The target is an Immunity protein 40 domain-containing protein from Actinomycetes, and the binder is an antibody Fv made of a VH and a VL domain. All the structures here are models, and every shift in binding is a computed prediction that no experiment has tested. Residues are numbered sequentially along each chain as shown, not by an antibody scheme.

Target sequence: MTVTDLSFLQPDLQSGARCDPNGEVSWPASQASAVIEALAGSGRLILGLDIRDYQSDGTFIEVPRWSYTGSDVQEACSIALAVLSHGDLPGEWVLVTW

Starting design: VH: QVQLQQSGAELVRPGTSVKISCKASGYNFNDMAMGWVKQRPGHGLEWIGDIYIDVNYKNYNEKFKGKATLTADTSSSTAYMQLSSLTSEDSAVYFCATSKKGKSYWGQGTTLTVSS VL: DIQMTQSSSSFSVSLGDRTTITCKASEDIYKYLAWFQQKPGNAPRLLISGGGNLQTGVPSRFSGSGSGKDYTLSITSLQTEDVATYYCQQDYLLPYTFGGGTKLEIK

Predicted structure:
Amino acid sequence: MTVTDLSFLQPDLQSGARCDPNGEVSWPASQASAVIEALAGSGRLILGLDIRDYQSDGTFIEVPRWSYTGSDVQEACSIALAVLSHGDLPGEWVLVTW
Amino acid sequence: QVQLQQSGAELVRPGTSVKISCKASGYNFNDMAMGWVKQRPGHGLEWIGDIYIDVNYKNYNEKFKGKATLTADTSSSTAYMQLSSLTSEDSAVYFCATSKKGKSYWGQGTTLTVSS
Amino acid sequence: DIQMTQSSSSFSVSLGDRTTITCKASEDIYKYLAWFQQKPGNAPRLLISGGGNLQTGVPSRFSGSGSGKDYTLSITSLQTEDVATYYCQQDYLLPYTFGGGTKLEIK
């Protein structure tokens, strides 16, 4: 089980996180913008956003949406926020990769 | 009222380039993505790509990489698609389209004819 | 790429009848499917998103259903204005892809 360090996030973003055993972390869609901004504000390069549809048996359907291949922290942040707000992302959970 | 007004029909020779415009009104142009779709007679619809206007971020269908170039001019609220190295396979009707709050808005279409 | 197949290229249907149009994806698309209507000389019109979400202004005689790979558009009580070509589109994975279309005709 991989444990991802979330200590740089405000407590409500830490408590809202859903951590998978492989170290991937999802948030409720309502928190995703704040997470994206906090990642960029701490100098972390955002690499992708997906929708996750978690099932009652603990499995999930992964809906890929966006990945970033550049190296610019602020560009990644700006595009991630645009994808989240301009895209039609109907899922309850957003996987954020950095 | 959202409106997308495309440039007029084009008749061009093979090997040239053309730039199709899509002027938006009735909404904040920067807040939306603009998509482009190709329709050949009797052949259905193909998604070409889209551009997220505010961040100039583009997605292309691999089939159209190198063929289509998507740009936008925020000062005129106009999206553009340039098609290069034209062949007869590029003869089609081209649409721009966007969506907001579950509603879909389309331009009227631009007919491109590539003829020797 | 996810291939979208509409098994019928055309139907002839009587006014007032119920008809269904089918669309099959080459892999699961998890209801990331839209239905469009297109009349000659016009742009496509979005009817249904998300497999079954009827768009504002679309008559209630249209409905969508399905899951996994198999999706249907139903039209009850067919009207003359429903004569058109109908396309499905998946928006699960890039590149987004359309079915080949199903032309609906009277009689």

The starting design sat across two neighboring surfaces of the target. VH covered the end of a helix and the loop after it. There, Tyr52 packed against target Ala82, Val83 and His86, Val55 lay on Ser78, Ile79 and Ala82, and Tyr57 rested on Trp66 and Ile79. Asp54 hydrogen-bonded to His86, as did the backbone of Asp31. VL covered a strand running from target Ile61 to Trp66. Its Tyr30 packed on Ile61, its Tyr32 on Val63 and Arg65, and its Leu93 on Pro64. VL Tyr92 bonded through its side chain to the backbone of Glu62 and through its own backbone to Arg65.

### Mutant 1: VH D54Q

This swap was computed to be favorable, and it became the best design so far. Asp54, in CDR-H2, had both hydrogen-bonded to and packed on target His86. Gln54 kept the packing but not the bond, and the backbone bond from VH Asp31 to His86 was lost too. The gain therefore did not come from added contacts; an uncharged polar side chain may simply suit this spot better than an acid.

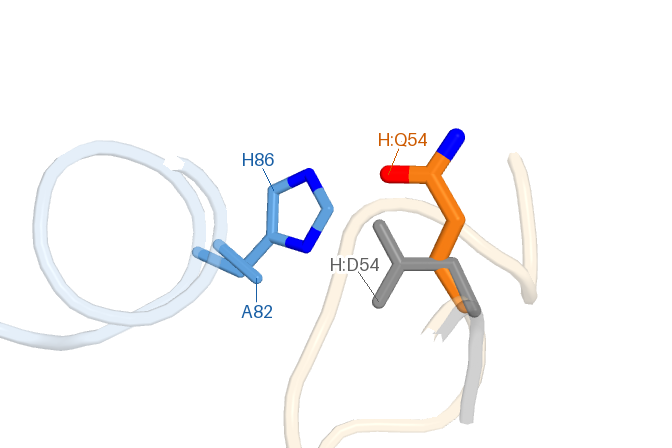
VH D54Q beside target Ala82 and His86, with the old side chain in gray, the new one in orange and the target's residues in blue. These views use one predicted model apiece and draw its polar contacts as dashes; the discussion ignores those that don't recur across predictions.

### Mutant 2: VL L93K

Predicted binding was essentially unchanged, so the swap was not carried forward. Leu93 of CDR-L3 packed on target Pro64, and Lys93 did the same. The carbon chain of lysine can probably cover a proline about as well as leucine does, with its charge bringing no visible benefit.

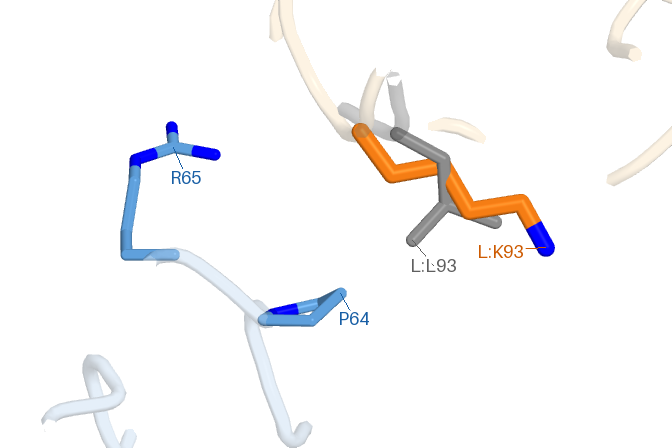
VL L93K beside target Pro64 and Arg65.

### Mutant 3: VH D31L

In silico, this mutant fell far short of the best design so far, which stayed as it was. Asp31, in CDR-H1, had only light contact with target His86, and Leu31 held no stable contact at all. Nearby, VH Gln54 lost its packing on His86 and VH Tyr52 its packing on Gly87. Replacing an acid with a greasy side chain probably removed a polar character that this edge of the interface needs.

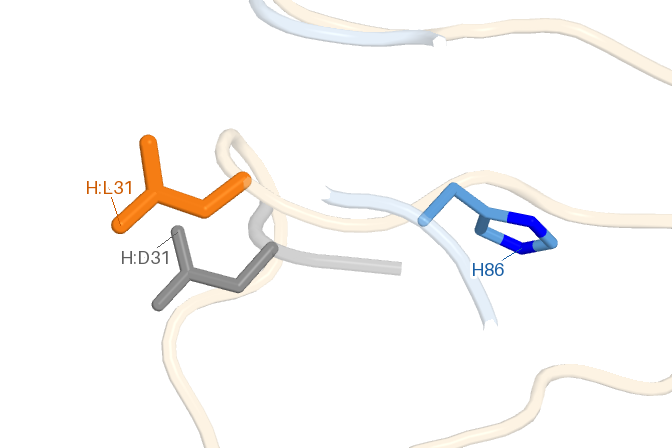
VH D31L beside target His86.

### Mutant 4: VH Y52H

Predicted binding was far weaker, and the swap was dropped. Tyr52 of CDR-H2 packed across target Ala82, Val83, His86 and Gly87, a broad patch at the end of the helix. With His52, the model gave no placement firm enough to read contacts from. The smaller, more polar ring likely could not replace tyrosine's coverage.

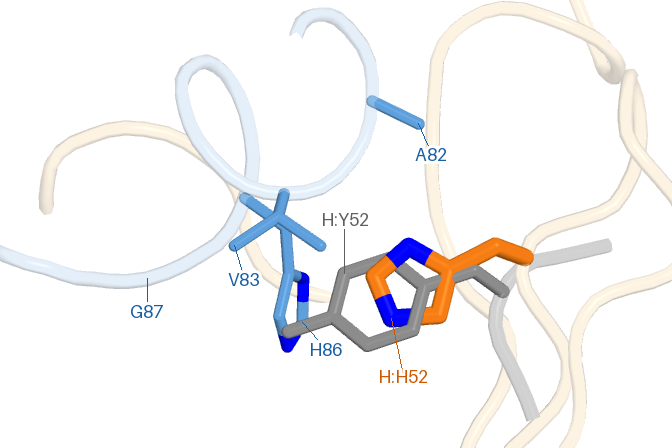
VH Y52H beside target Ala82, Val83, His86 and Gly87.

### Mutant 5: VL Y30R

The swap was computed to be strongly unfavorable and was not kept. Tyr30, in CDR-L1, packed on target Ile61, at the start of the strand that VL covers. Arg30 left the model without a trustworthy placement, so its new contacts cannot be described. A charged side chain is probably a poor substitute for an aromatic ring against isoleucine.

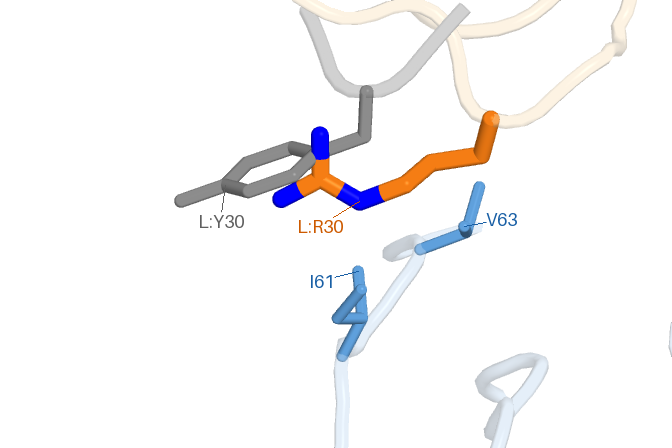
VL Y30R beside target Ile61 and Val63.

### Mutant 6: VH Q54M

This mutant greatly underperformed the best design so far in silico, so Gln54 remained. Gln54 had packed on target His86, while Met54 made no lasting contact with the target. VH Tyr52 also lost its packing on Gly87. Methionine is similar in length to glutamine but nonpolar, which suggests that polarity matters here.

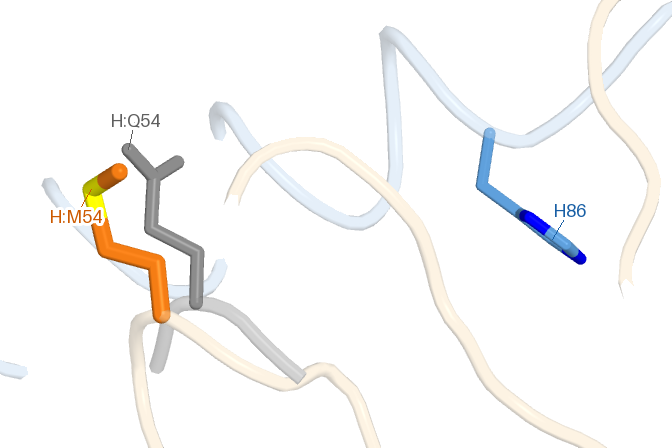
VH Q54M beside target His86.

### Mutant 7: VH Y52F

Predicted binding was weaker, though the drop was smaller than with histidine at the same position, and Tyr52 was retained. Phe52 still packed on target Ala82, Val83, His86 and Gly87, just as tyrosine had. The swap removes only a hydroxyl group, so that group probably contributes something, although the listed contacts do not show what.

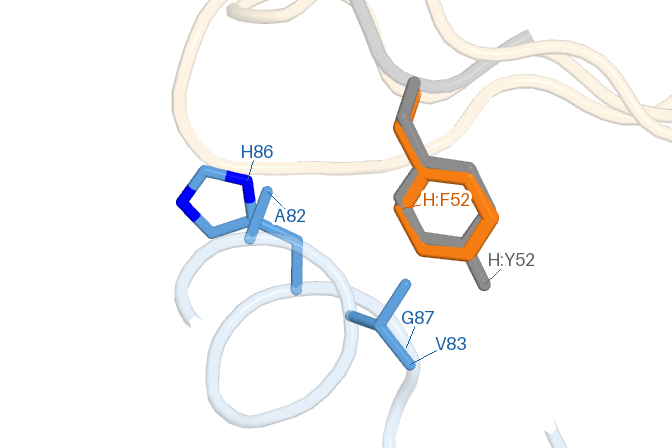
VH Y52F beside target Ala82, Val83, His86 and Gly87.

### Mutant 8: VH Q54S

The prediction put this mutant level with the best design so far, which was left unchanged. Ser54 only grazed target Ala82 and His86, where Gln54 had packed on His86. On the other chain, VL Tyr32 gained packing on Pro90. Serine is small but still polar and uncharged, which may be why so little was lost.

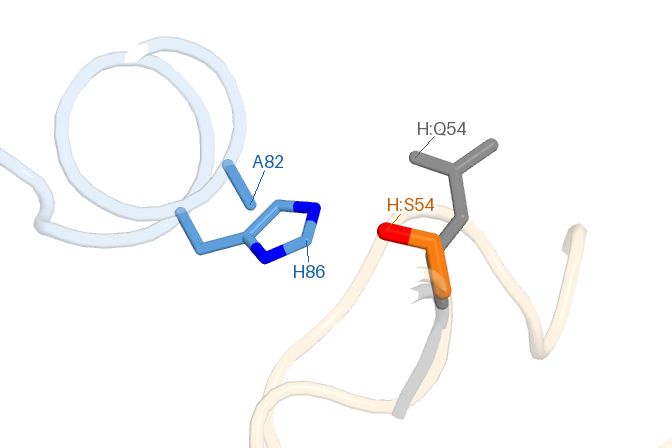
VH Q54S beside target Ala82 and His86.

### Mutant 9: VH V55Y

The swap was computed to be unfavorable, and Val55 stayed. In CDR-H2, Val55 packed on target Ser78, Ile79 and Ala82. Tyr55 packed on Leu81 and Ala82 instead, and the whole binder shifted. VH Tyr52 gained a hydrogen bond to His86 but lost its packing on Val83, His86 and Gly87. VH Tyr57 picked up Ala82, and VL Tyr30 picked up Val63. The bulk of tyrosine was probably too much for a site that valine filled.

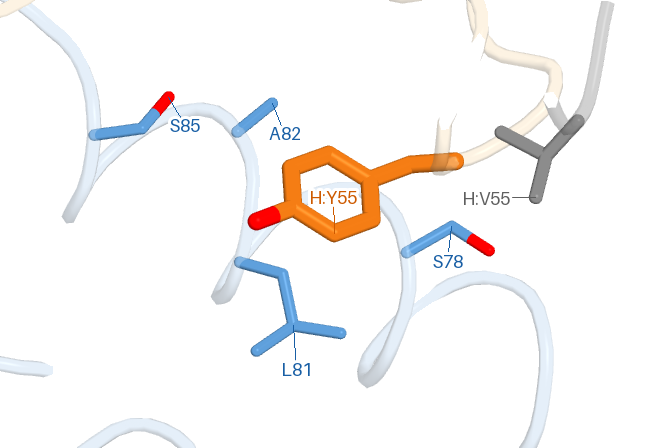
VH V55Y beside target Ser78, Leu81, Ala82 and Ser85, with the old binder laid onto the new pose.

### Mutant 10: VL Y92Q

Predicted binding was far weaker, and the swap was set aside. Tyr92 of CDR-L3 had packed on target Val63 while its side chain bonded to the backbone of Glu62 and its backbone bonded to Arg65. Gln92 still packed on Val63, but both bonds gave way to one from its side chain to the backbone of Pro64. The binder shifted, and VH Tyr52 lost Val83, His86 and Gly87. New contacts from VL Tyr30 to Val63 and from VL Tyr32 to Arg65 and Pro90 did not make up for this. Glutamine can form hydrogen bonds but lacks the aromatic ring, which was probably part of the cost.

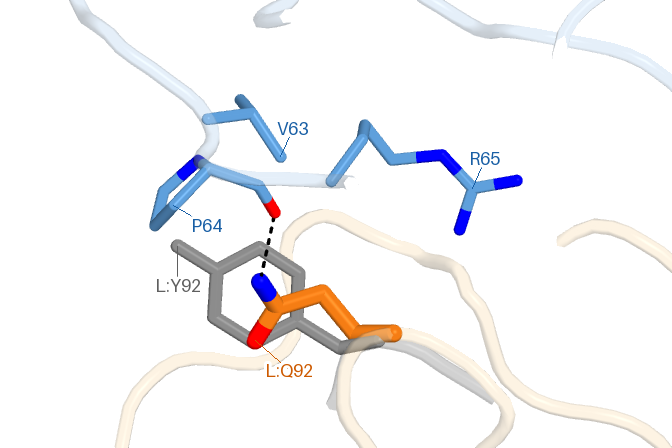
VL Y92Q beside target Val63, Pro64 and Arg65, with the old binder laid onto the new pose.

### Mutant 11: VL Y96W

This mutant outperformed its parent in silico and became the best design so far. Tyr96, in CDR-L3, had no stable contact with the target, and Trp96 only brushed Arg65. So slight a contact does not really explain the gain. The larger aromatic side chain might help indirectly, but the model does not show how.

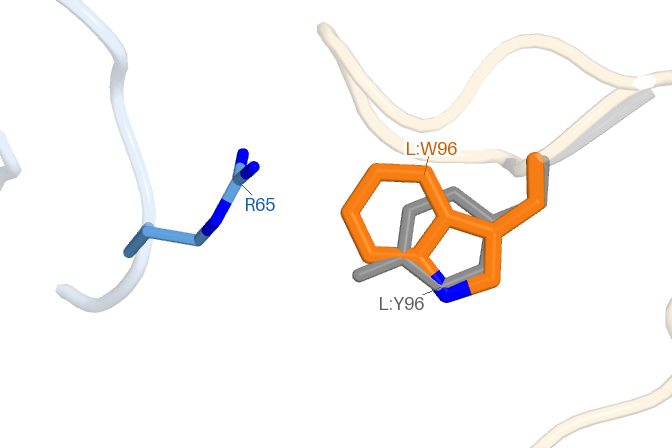
VL Y96W beside target Arg65.

### Mutant 12: VH K100G

The swap was computed to be unfavorable, and Lys100 was kept. Lys100 of CDR-H3 lightly touched target Asp88, and Gly100 made similarly slight contact with His86 and Asp88. The neighboring VH Lys101 lost its backbone bond to Asp88, while VL Tyr32 gained a hydrogen bond to Asp53. Removing a positive charge close to an acidic target residue is a plausible reason for the loss.

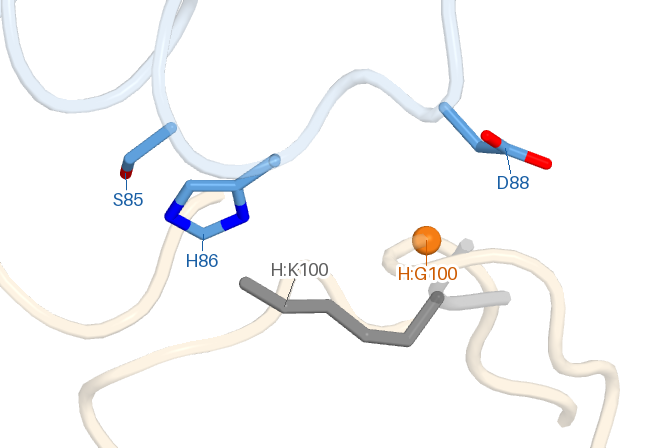
VH K100G beside target Ser85, His86 and Asp88.

### Mutant 13: VH G102A

Predicted binding was stronger, and this mutant became the best design so far. In CDR-H3, the backbone of Gly102 had bonded to target Asp88, whereas Ala102 held no stable contact. Elsewhere, the backbone of VH Asn30 gained a bond to His86, and VH Lys100 now packed on His86 and Gly87. These gains may have outweighed the lost bond, which would make the benefit of alanine an indirect one.

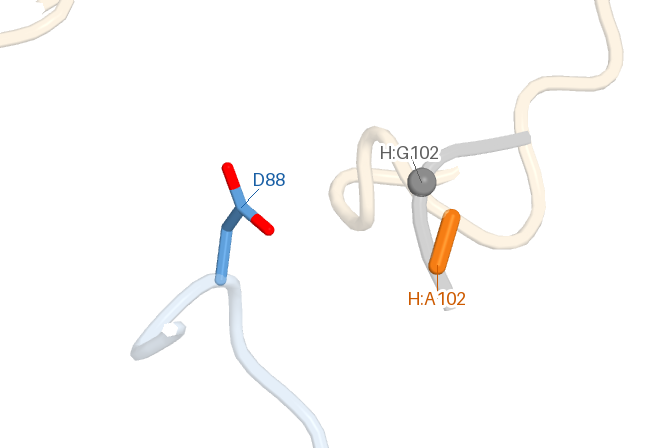
VH G102A beside target Asp88.

### Mutant 14: VH Y52K

In silico, the mutant did far worse than the best design so far, and Tyr52 stayed in place. Lys52 kept its packing on target Val83 and His86 and formed a salt bridge with Asp88, but it no longer packed on Ala82 or Gly87. The backbone of VH Asp31 gained a bond to His86, while those from VH Asn30 and Ala33 were lost, along with the packing of VH Gln54. The new salt bridge apparently could not pay for the missing aromatic ring.

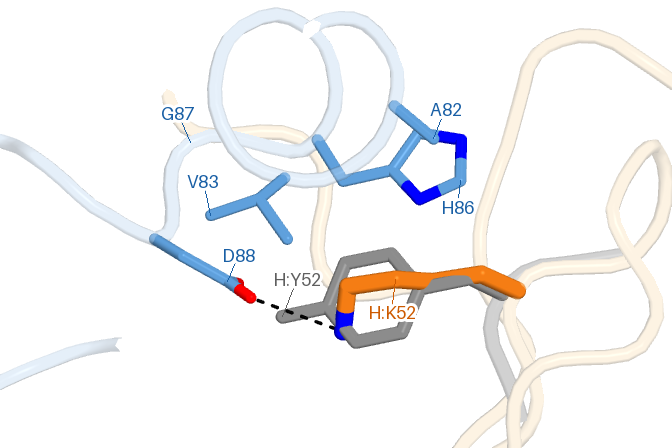
VH Y52K beside target Ala82, Val83, His86, Gly87 and Asp88.

### Mutant 15: VH D31R

The swap was computed to be strongly unfavorable, and Asp31 was kept. Asp31 had barely met target Ser85 and His86, whereas Arg31 packed on His86. Around it, the backbone bond from VH Asn30 to His86 disappeared, and VH Lys100 lost both its bond to the backbone of Ser85 and its packing on His86. As with leucine here, the acid was gone, and more direct contact did not compensate.

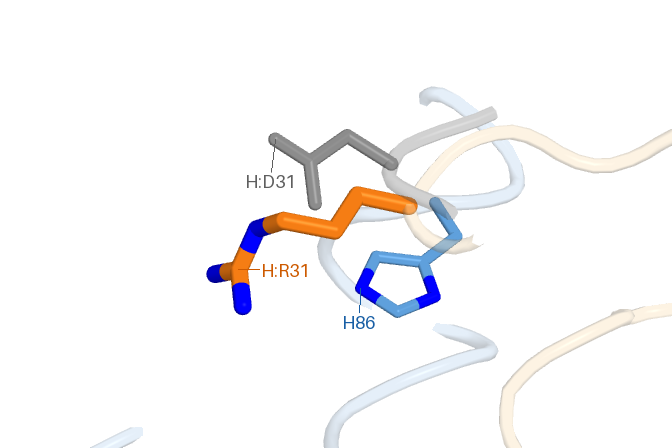
VH D31R beside target His86.

### Mutant 16: VL D91G

Predicted binding was far weaker, so Asp91 was kept. The backbone of residue 91, in CDR-L3, bonded to target Arg65 both before and after. The swap even removed a negative charge lying close to target Asp88, which might have been expected to help. The contacts that vanished were on VH: the backbone bonds from Asn30 and Ala33 to His86, and the packing of Lys100 on His86. Why a change in VL would cost them is not clear from the model.

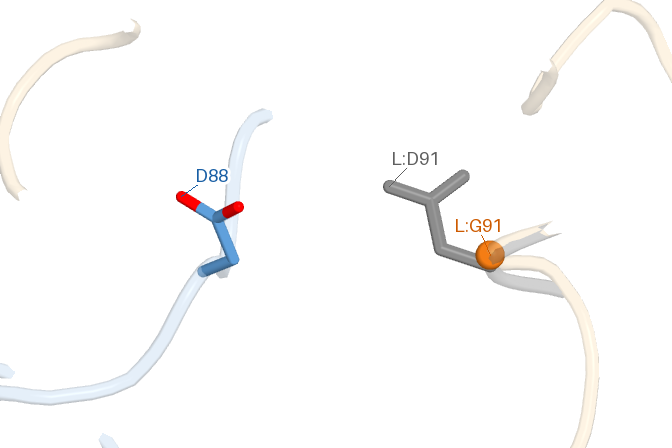
VL D91G beside target Asp88.

### The final design

The overall best was the mutant carrying VH D54Q, VH G102A and VL Y96W. Its predicted binding was much stronger than the starting design's, and its modelled interface was confident.

Final design: VH: QVQLQQSGAELVRPGTSVKISCKASGYNFNDMAMGWVKQRPGHGLEWIGDIYIQVNYKNYNEKFKGKATLTADTSSSTAYMQLSSLTSEDSAVYFCATSKKAKSYWGQGTTLTVSS VL: DIQMTQSSSSFSVSLGDRTTITCKASEDIYKYLAWFQQKPGNAPRLLISGGGNLQTGVPSRFSGSGSGKDYTLSITSLQTEDVATYYCQQDYLLPWTFGGGTKLEIK

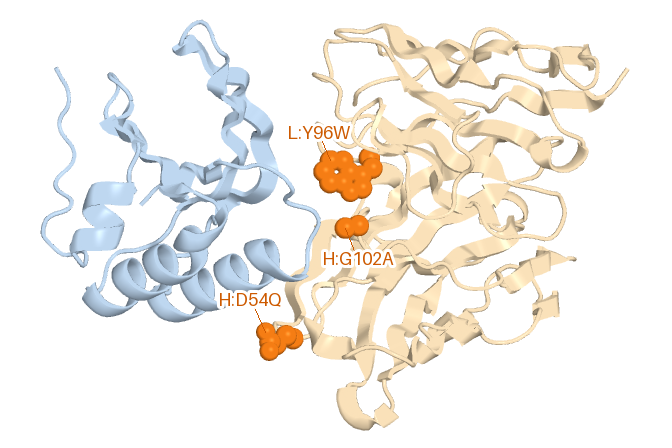
The whole final complex, with the target in pale blue, the binder in pale orange and the side chains that differ from the start as orange spheres.

### What this target wants from a binder

The predictions favor a VH that caps the end of the helix around target His86. Position 52 wants tyrosine: phenylalanine cost something, and histidine and lysine cost much more, even with lysine's salt bridge. Position 54 favors a polar, uncharged side chain. Glutamine was predicted to beat aspartate, serine matched glutamine, and methionine was strongly disfavored. Position 55 suits compact valine better than tyrosine. Position 31 is best left as aspartate, since neither leucine nor arginine was tolerated.

In CDR-H3, lysine at 100 was favored over glycine, near target Asp88. Alanine at 102 was favored over glycine, apparently through its neighbors.

On VL, tyrosines at 30 and 92 appear to anchor the strand from target Ile61 to Arg65, and the polar or charged replacements tried there were poorly tolerated. Position 93 is more forgiving, accepting leucine or lysine over Pro64. Tryptophan at 96 and aspartate at 91 were both favored for reasons the contacts leave open.

The main things to avoid are losing the aromatic rings at VH 52, VL 30 and VL 92, putting a nonpolar side chain at VH 54, and assuming that a new salt bridge or closer contact will repay what a swap removes.